The starting design is a 67-residue minibinder, two helices joined by a loop, that lies along a helix of the cell division protein FtsB from Methylobacteriaceae. Every structure and binding effect described here is computed, not measured.

Target sequence: MRRGQKTSAEQVVLKLRQIEVQTAQGKSLSLACKEAEISEQSYYRWRKEYGGLQIDQARKMKDLERENARLRRLVADLSLEKQVLADVASGNL

Starting design: SEELRREAIEKAEKALEKADKAIETLRNILETAGPDFSDAERAEFDDALEDAEQIKQELQEILEELQ

Predicted structure:
Amino acid sequence: MRRGQKTSAEQVVLKLRQIEVQTAQGKSLSLACKEAEISEQSYYRWRKEYGGLQIDQARKMKDLERENARLRRLVADLSLEKQVLADVASGNL
Amino acid sequence: SEELRREAIEKAEKALEKADKAIETLRNILETAGPDFSDAERAEFDDALEDAEQIKQELQEILEELQ
Repeated sequence: MRRGQKTSAEQVVLKLRQIEVQTAQGKSLSLACKEAEISEQSYYRWRKEYGGLQIDQARKMKDLERENARLRRLVADLSLEKQVLADVASGNL
Repeated sequence: SEELRREAIEKAEKALEKADKAIETLRNILETAGPDFSDAERAEFDDALEDAEQIKQELQEILEELQ
């Protein structure tokens, strides 16, 4: 009876991420798959089918983190420039 | 001092342009990627947008004083 089985696309991506993180940390693929409750054959099949989505999302988040760091630096620079301009406007310079 | 004020006006106008572009970029990121953000990620981008908007407002006030 498989009515309670929940192997949605979202669950597959989460299990793939768990396994990839754990193996990157030194855990064997066999053990990581066992803990994620899938076979190694299912891992490779799902990686082929869904791995592109996970890689694209990771790349997108890394790009957004880089853009956030750039924008934070820009805002900090504008804040410093604003103070100088305020001093000029007030006649202090 | 008139020359200094003229230069400050030009710098304030350029700073406003940079702030507008940053705000546009942040709003677009929040609109398109925001639904997928964690709470922490959303807070970081929301904070950046709020800061950029406040800097823009202050620059506008300074520009009015310079003119």

The binder's first helix follows a hydrophobic stripe, placing I29 on target L64, T25 and L26 on target L71, K18 on target L74 and L78, and L4 and A8 on target V88. Its loop sets F37 against target M61. Its second helix runs from E41, near target E65, to I62 and L66, which cover the target around L85 and A89.

## Trial 1

What happens when T25I, A43E and I55A are made together?

The variant ranks lower, so the start remains the working design, the one on which replacements are tried. Binder T25 originally rests on target E67 and L71, and binder I55 on target S79, while binder A43 has no steady partner. The model cannot place the variant reliably, and no single replacement can be blamed.

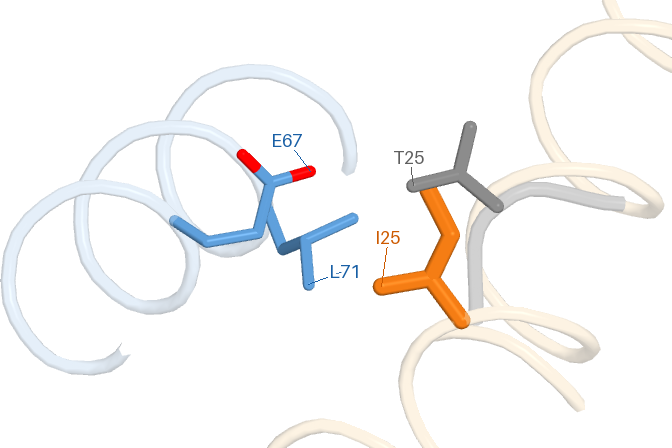
T25I is shown with the old side chain in gray, the new one in orange, and target E67 and L71 in blue. Each close-up shows one of several predicted models, with close polar atoms joined by dashes; the discussion ignores those that don't recur across predictions.

## Trial 2

How does the design fare with A19M, F37S and I62Y?

It is less likely to bind, by the model, and all three are dropped. Binder A19 only grazes target L78, but binder F37 covers target M61, and binder I62 nestles among target K82, L85 and A86. No dependable pose emerges. Losing the ring at 37 or adding bulk at 19 or 62 could each contribute.

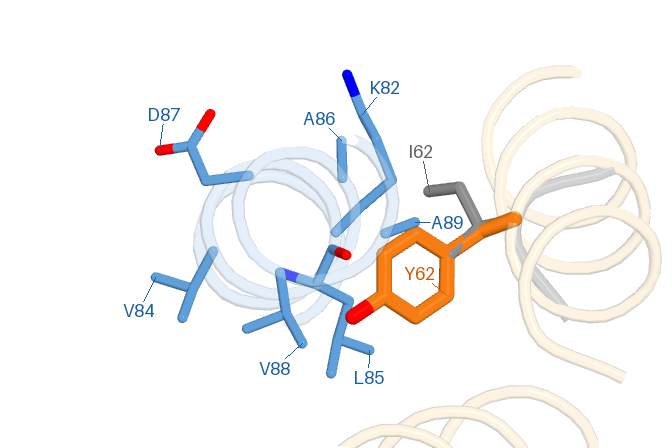
I62Y is laid onto the earlier design's pose, near target K82, L85, A86 and A89.

## Trial 3

What does K11R do in the first helix?

It is expected to enhance affinity and joins the working design. The lysine hardly reaches target E81 and L85, whereas the arginine forms a salt bridge with the first and lies against the second. Its longer reach and broad charged tip probably allow both contacts at once.

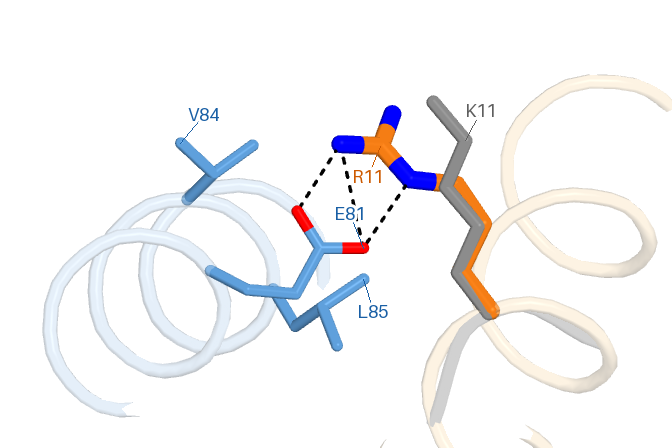
K11R appears beside target E81, V84 and L85, with the old binder laid onto the new pose.

## Trial 4

Does I62M matter in the second helix?

Yes, the variant is expected to be a weaker binder, and isoleucine stays. Methionine meets the same target residues, K82, L85 and A86, and binder I55 gains contact with target K82, so the contacts do not explain the drop. The stiffer, branched isoleucine may simply fit better.

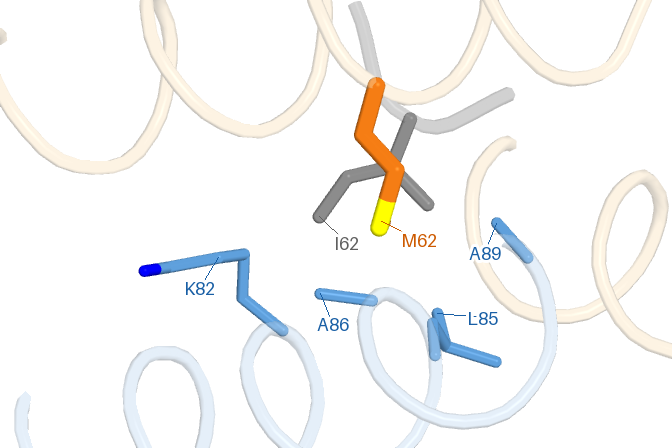
I62M is shown with target K82, L85, A86 and A89.

## Trial 5

What comes of A22Y, D51W and I62W?

The trio ranks far lower and is discarded. In the working design, binder A22 skims target L71 and L74, binder D51 skims target V75, and binder I62 fits against target K82, L85 and A86. The variant has no trustworthy placement. Three large rings may crowd the helices apart, though their effects cannot be separated.

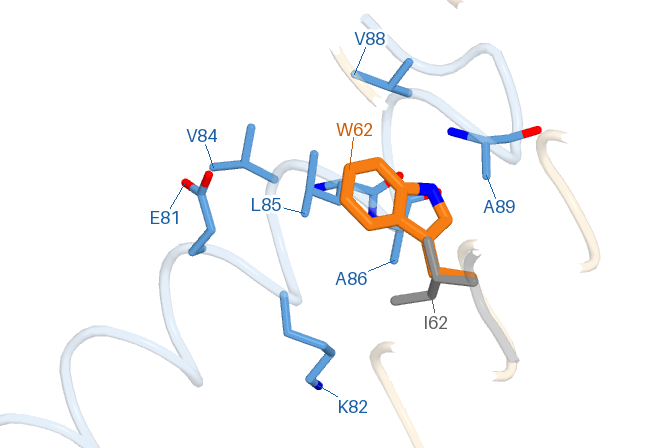
I62W is laid onto the earlier design's pose, with target residues including K82, L85 and A86.

## Trial 6

How does L66V, near the binder's C-terminus, affect the prediction?

It is expected to reduce affinity, so leucine is kept. Both side chains touch target A89, but the first helix's contacts shift. Binder R5, A12 and A15 pick up target V88, L85 and E81 respectively, while binder R11 loses target L85 and binder K18 loses target L78. The shorter valine may let the binder settle less favorably.

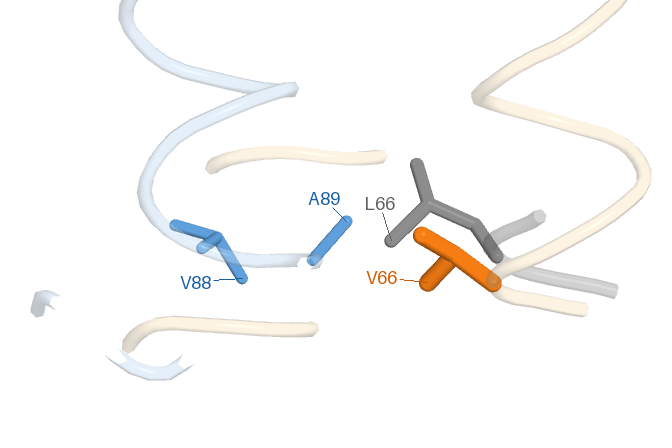
L66V is shown next to target V88 and A89.

## Trial 7

Does moving a side-chain branch with I29L make a difference?

The ranking is about the same, and I29 stays. Isoleucine presses on target L64, while leucine only brushes target L64, E67 and L71. Close packing here appears dispensable.

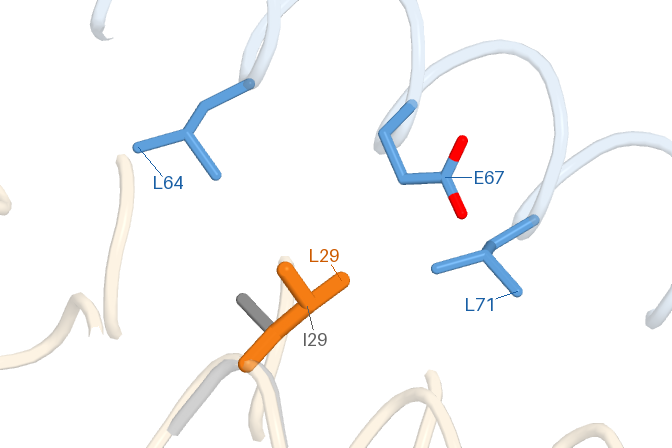
I29L appears with target L64, E67 and L71, the old binder laid onto the new pose.

## Trial 8

What about F37Y in the loop?

Predicted affinity is essentially unchanged, and the replacement is not kept. The ring moves from target M61 to target L64, which binder I29 stops touching, and binder E41 no longer sits close to the like-charged target E65. These shifts may offset one another.

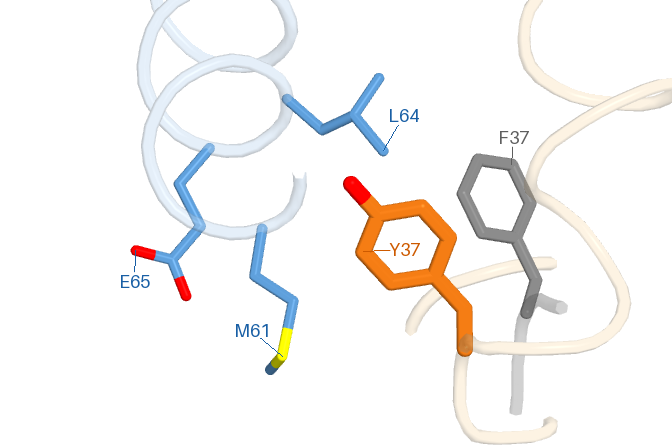
F37Y is shown among target M61, L64 and E65.

## Trial 9

What follows from R11F?

The variant is far less likely to bind, by the model, and arginine is retained. Arginine pairs with target E81 and leans on target L85, while the phenylalanine variant finds no reliable pose. A ring might suit the leucine but cannot answer the glutamate's charge, which suggests that positive charge matters here.

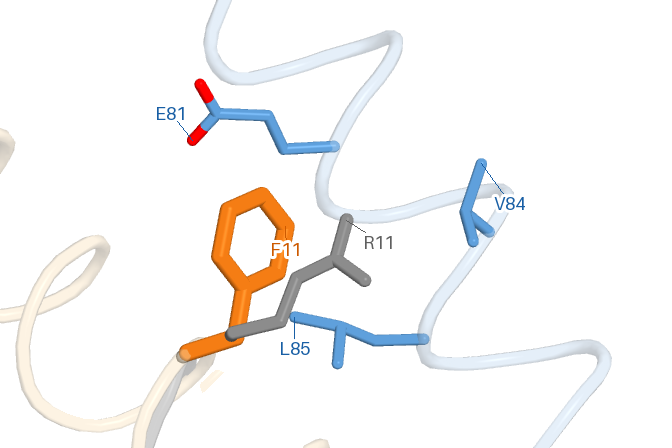
R11F is shown with target E81, V84 and L85.

## Trial 10

How does E41L, early in the second helix, turn out?

It ranks higher and is carried forward alongside K11R. The glutamate touches target M61 but holds its negative charge near target E65. Leucine instead lies against target L64, E65 and N68, and binder F45 gains target L71, although binder I29 loses target L64. Trading repulsion for packing is the likely benefit.

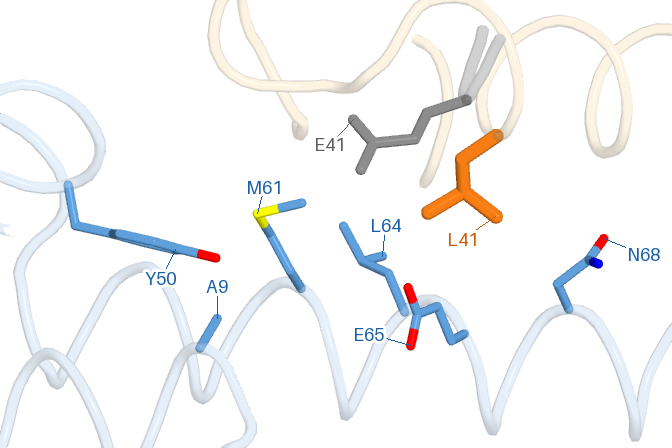
E41L is shown with target residues including M61, L64, E65 and N68.

## Trial 11

What does D36P do to the loop?

The variant is about as likely to bind, by the model, so aspartate remains. Aspartate scarcely meets target Q57, whereas proline rests on target Q57 and M61. The added contact brings no evident advantage.

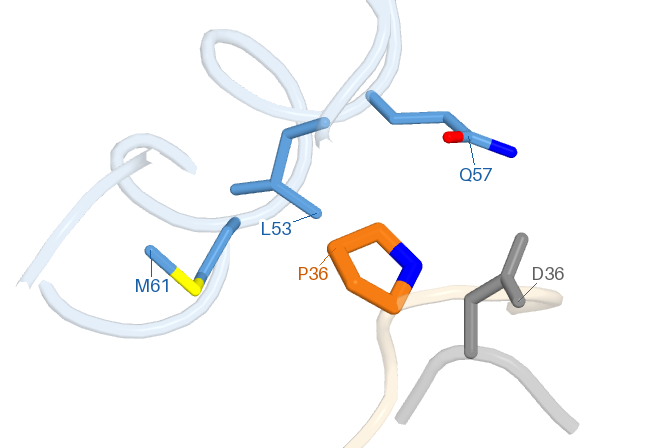
D36P is shown near target L53, Q57 and M61.

## Trial 12

How do R11H, T25Y and I62Y work as a set?

The result is expected to be a much weaker binder, and none is adopted. The replaced binder residues all make contacts: R11 with target E81 and L85, T25 with target L71, and I62 with target K82, L85 and A86. The new pose is uncertain. Mostly neutral histidine would be a poor salt-bridge partner and the tyrosines may be too bulky, but the trial isolates neither cause.

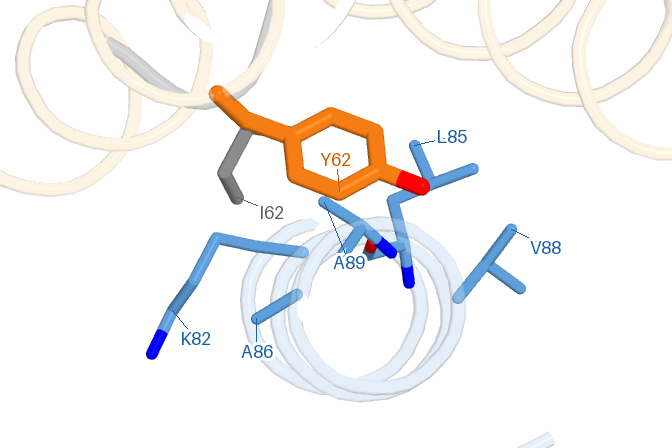
I62Y is laid onto the earlier design's pose, beside target K82, L85, A86, V88 and A89.

## Trial 13

Does G34P in the loop shift the ranking?

It ranks about level, and glycine stays. Neither residue makes lasting contact with the target, and the loop seems to tolerate the more rigid proline.

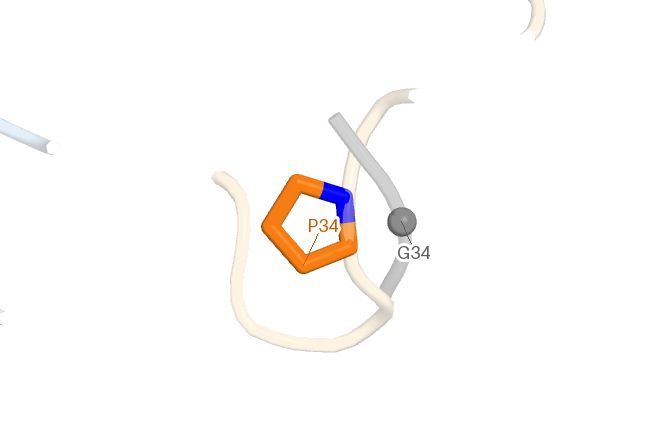
G34P is shown with no target residue close enough to be drawn.

## Trial 14

What is the effect of D36Y?

It is expected to reduce affinity and is set aside. A glancing contact with target Q57 gives way to an equally faint one with target M61. Binder I29, F37 and I55 gain target L64, M61 and V75 respectively, but binder L41 loses target L64 and N68, and binder F45 loses target L71. Since proline is tolerated here, the cost probably lies in this rearrangement and not in the lost charge.

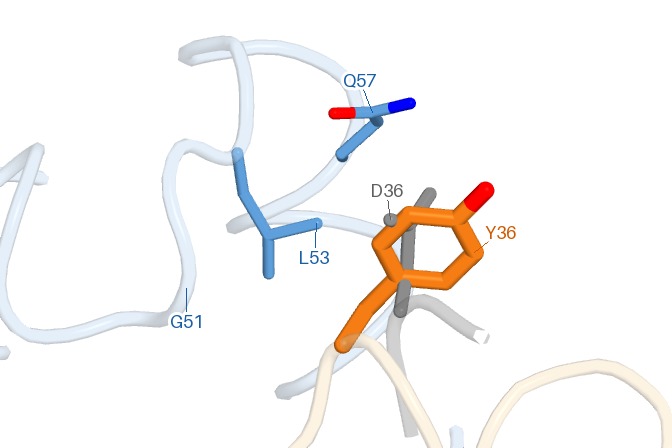
D36Y is shown with target G51, L53 and Q57.

## Trial 15

What does reversing a charge with K18E bring?

Expected affinity hardly moves, and lysine is kept. Lysine lies on target L78, which glutamate only grazes. Neither forms a salt bridge with the target, which may be why the sign of the charge matters little.

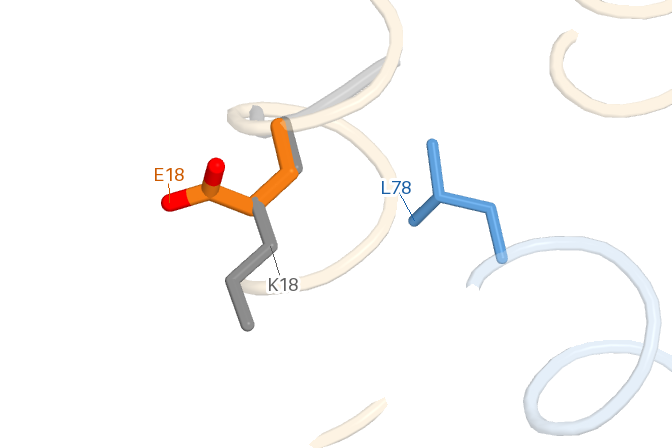
K18E is shown beside target L78.

## Trial 16

How does the second helix respond to F45Y, A48I and E58D?

The variant is expected to be a stronger binder, and all three enter the working design. Binder Y45 keeps the ring's packing on target L64 and N68 and adds hydrogen bonding to the backbone there, while giving up target L71. Where alanine barely reaches target V75, binder I48 fills the space against target L71, R72 and V75. Binder D58 preserves the packing and salt bridge with target K82, and binder E44 loses a hydrogen bond to target N68. The new contacts at 45 and 48 are plausible contributors, but no replacement is tested alone.

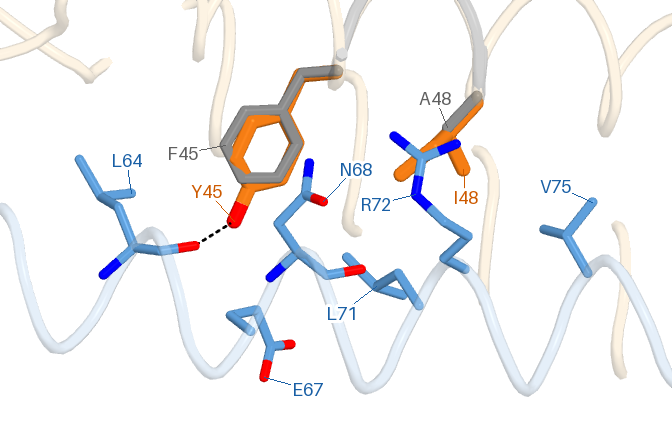
F45Y and A48I are shown with target L64, E67, N68, L71, R72 and V75.

The best design overall carries K11R, E41L, F45Y, A48I and E58D. It ranks far higher than the start, and its interface is predicted with confidence.

Final design: SEELRREAIERAEKALEKADKAIETLRNILETAGPDFSDALRAEYDDILEDAEQIKQDLQEILEELQ

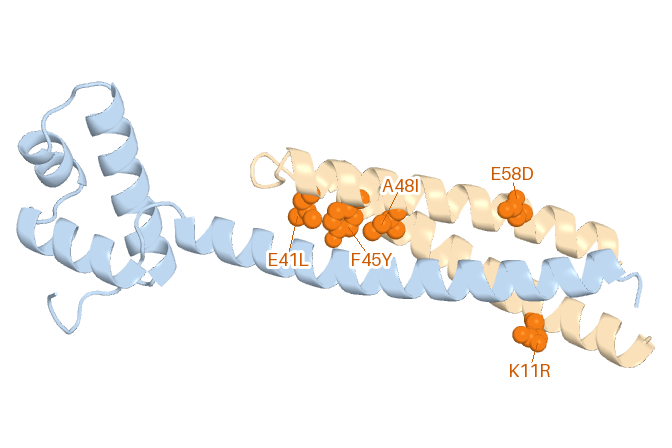
The whole final complex shows the target in pale blue and the binder in pale orange, with side chains that differ from the start as orange spheres.

## What does this target want from a binder?

The predictions favor covering the target's hydrophobic stripe, from L64 to A89, while matching the charges beside it. On the binder, that means leucine at 41, a compact, branched isoleucine at 62 and leucine in preference to valine at 66. Tyrosine at 45 and isoleucine at 48 are favored as part of a set with aspartate at 58. Arginine at 11 pairs with target E81, and acidic side chains at 44 and 58 pair with target R72 and K82.

The predictions argue against phenylalanine at binder position 11, a negative charge at 41, tyrosine at 36 and methionine at 62. Every combination with an aromatic residue at 62 also ranks lower. The single replacements at 18, 29, 34 and 37 make little difference, and extra contacts alone do not ensure higher predicted affinity.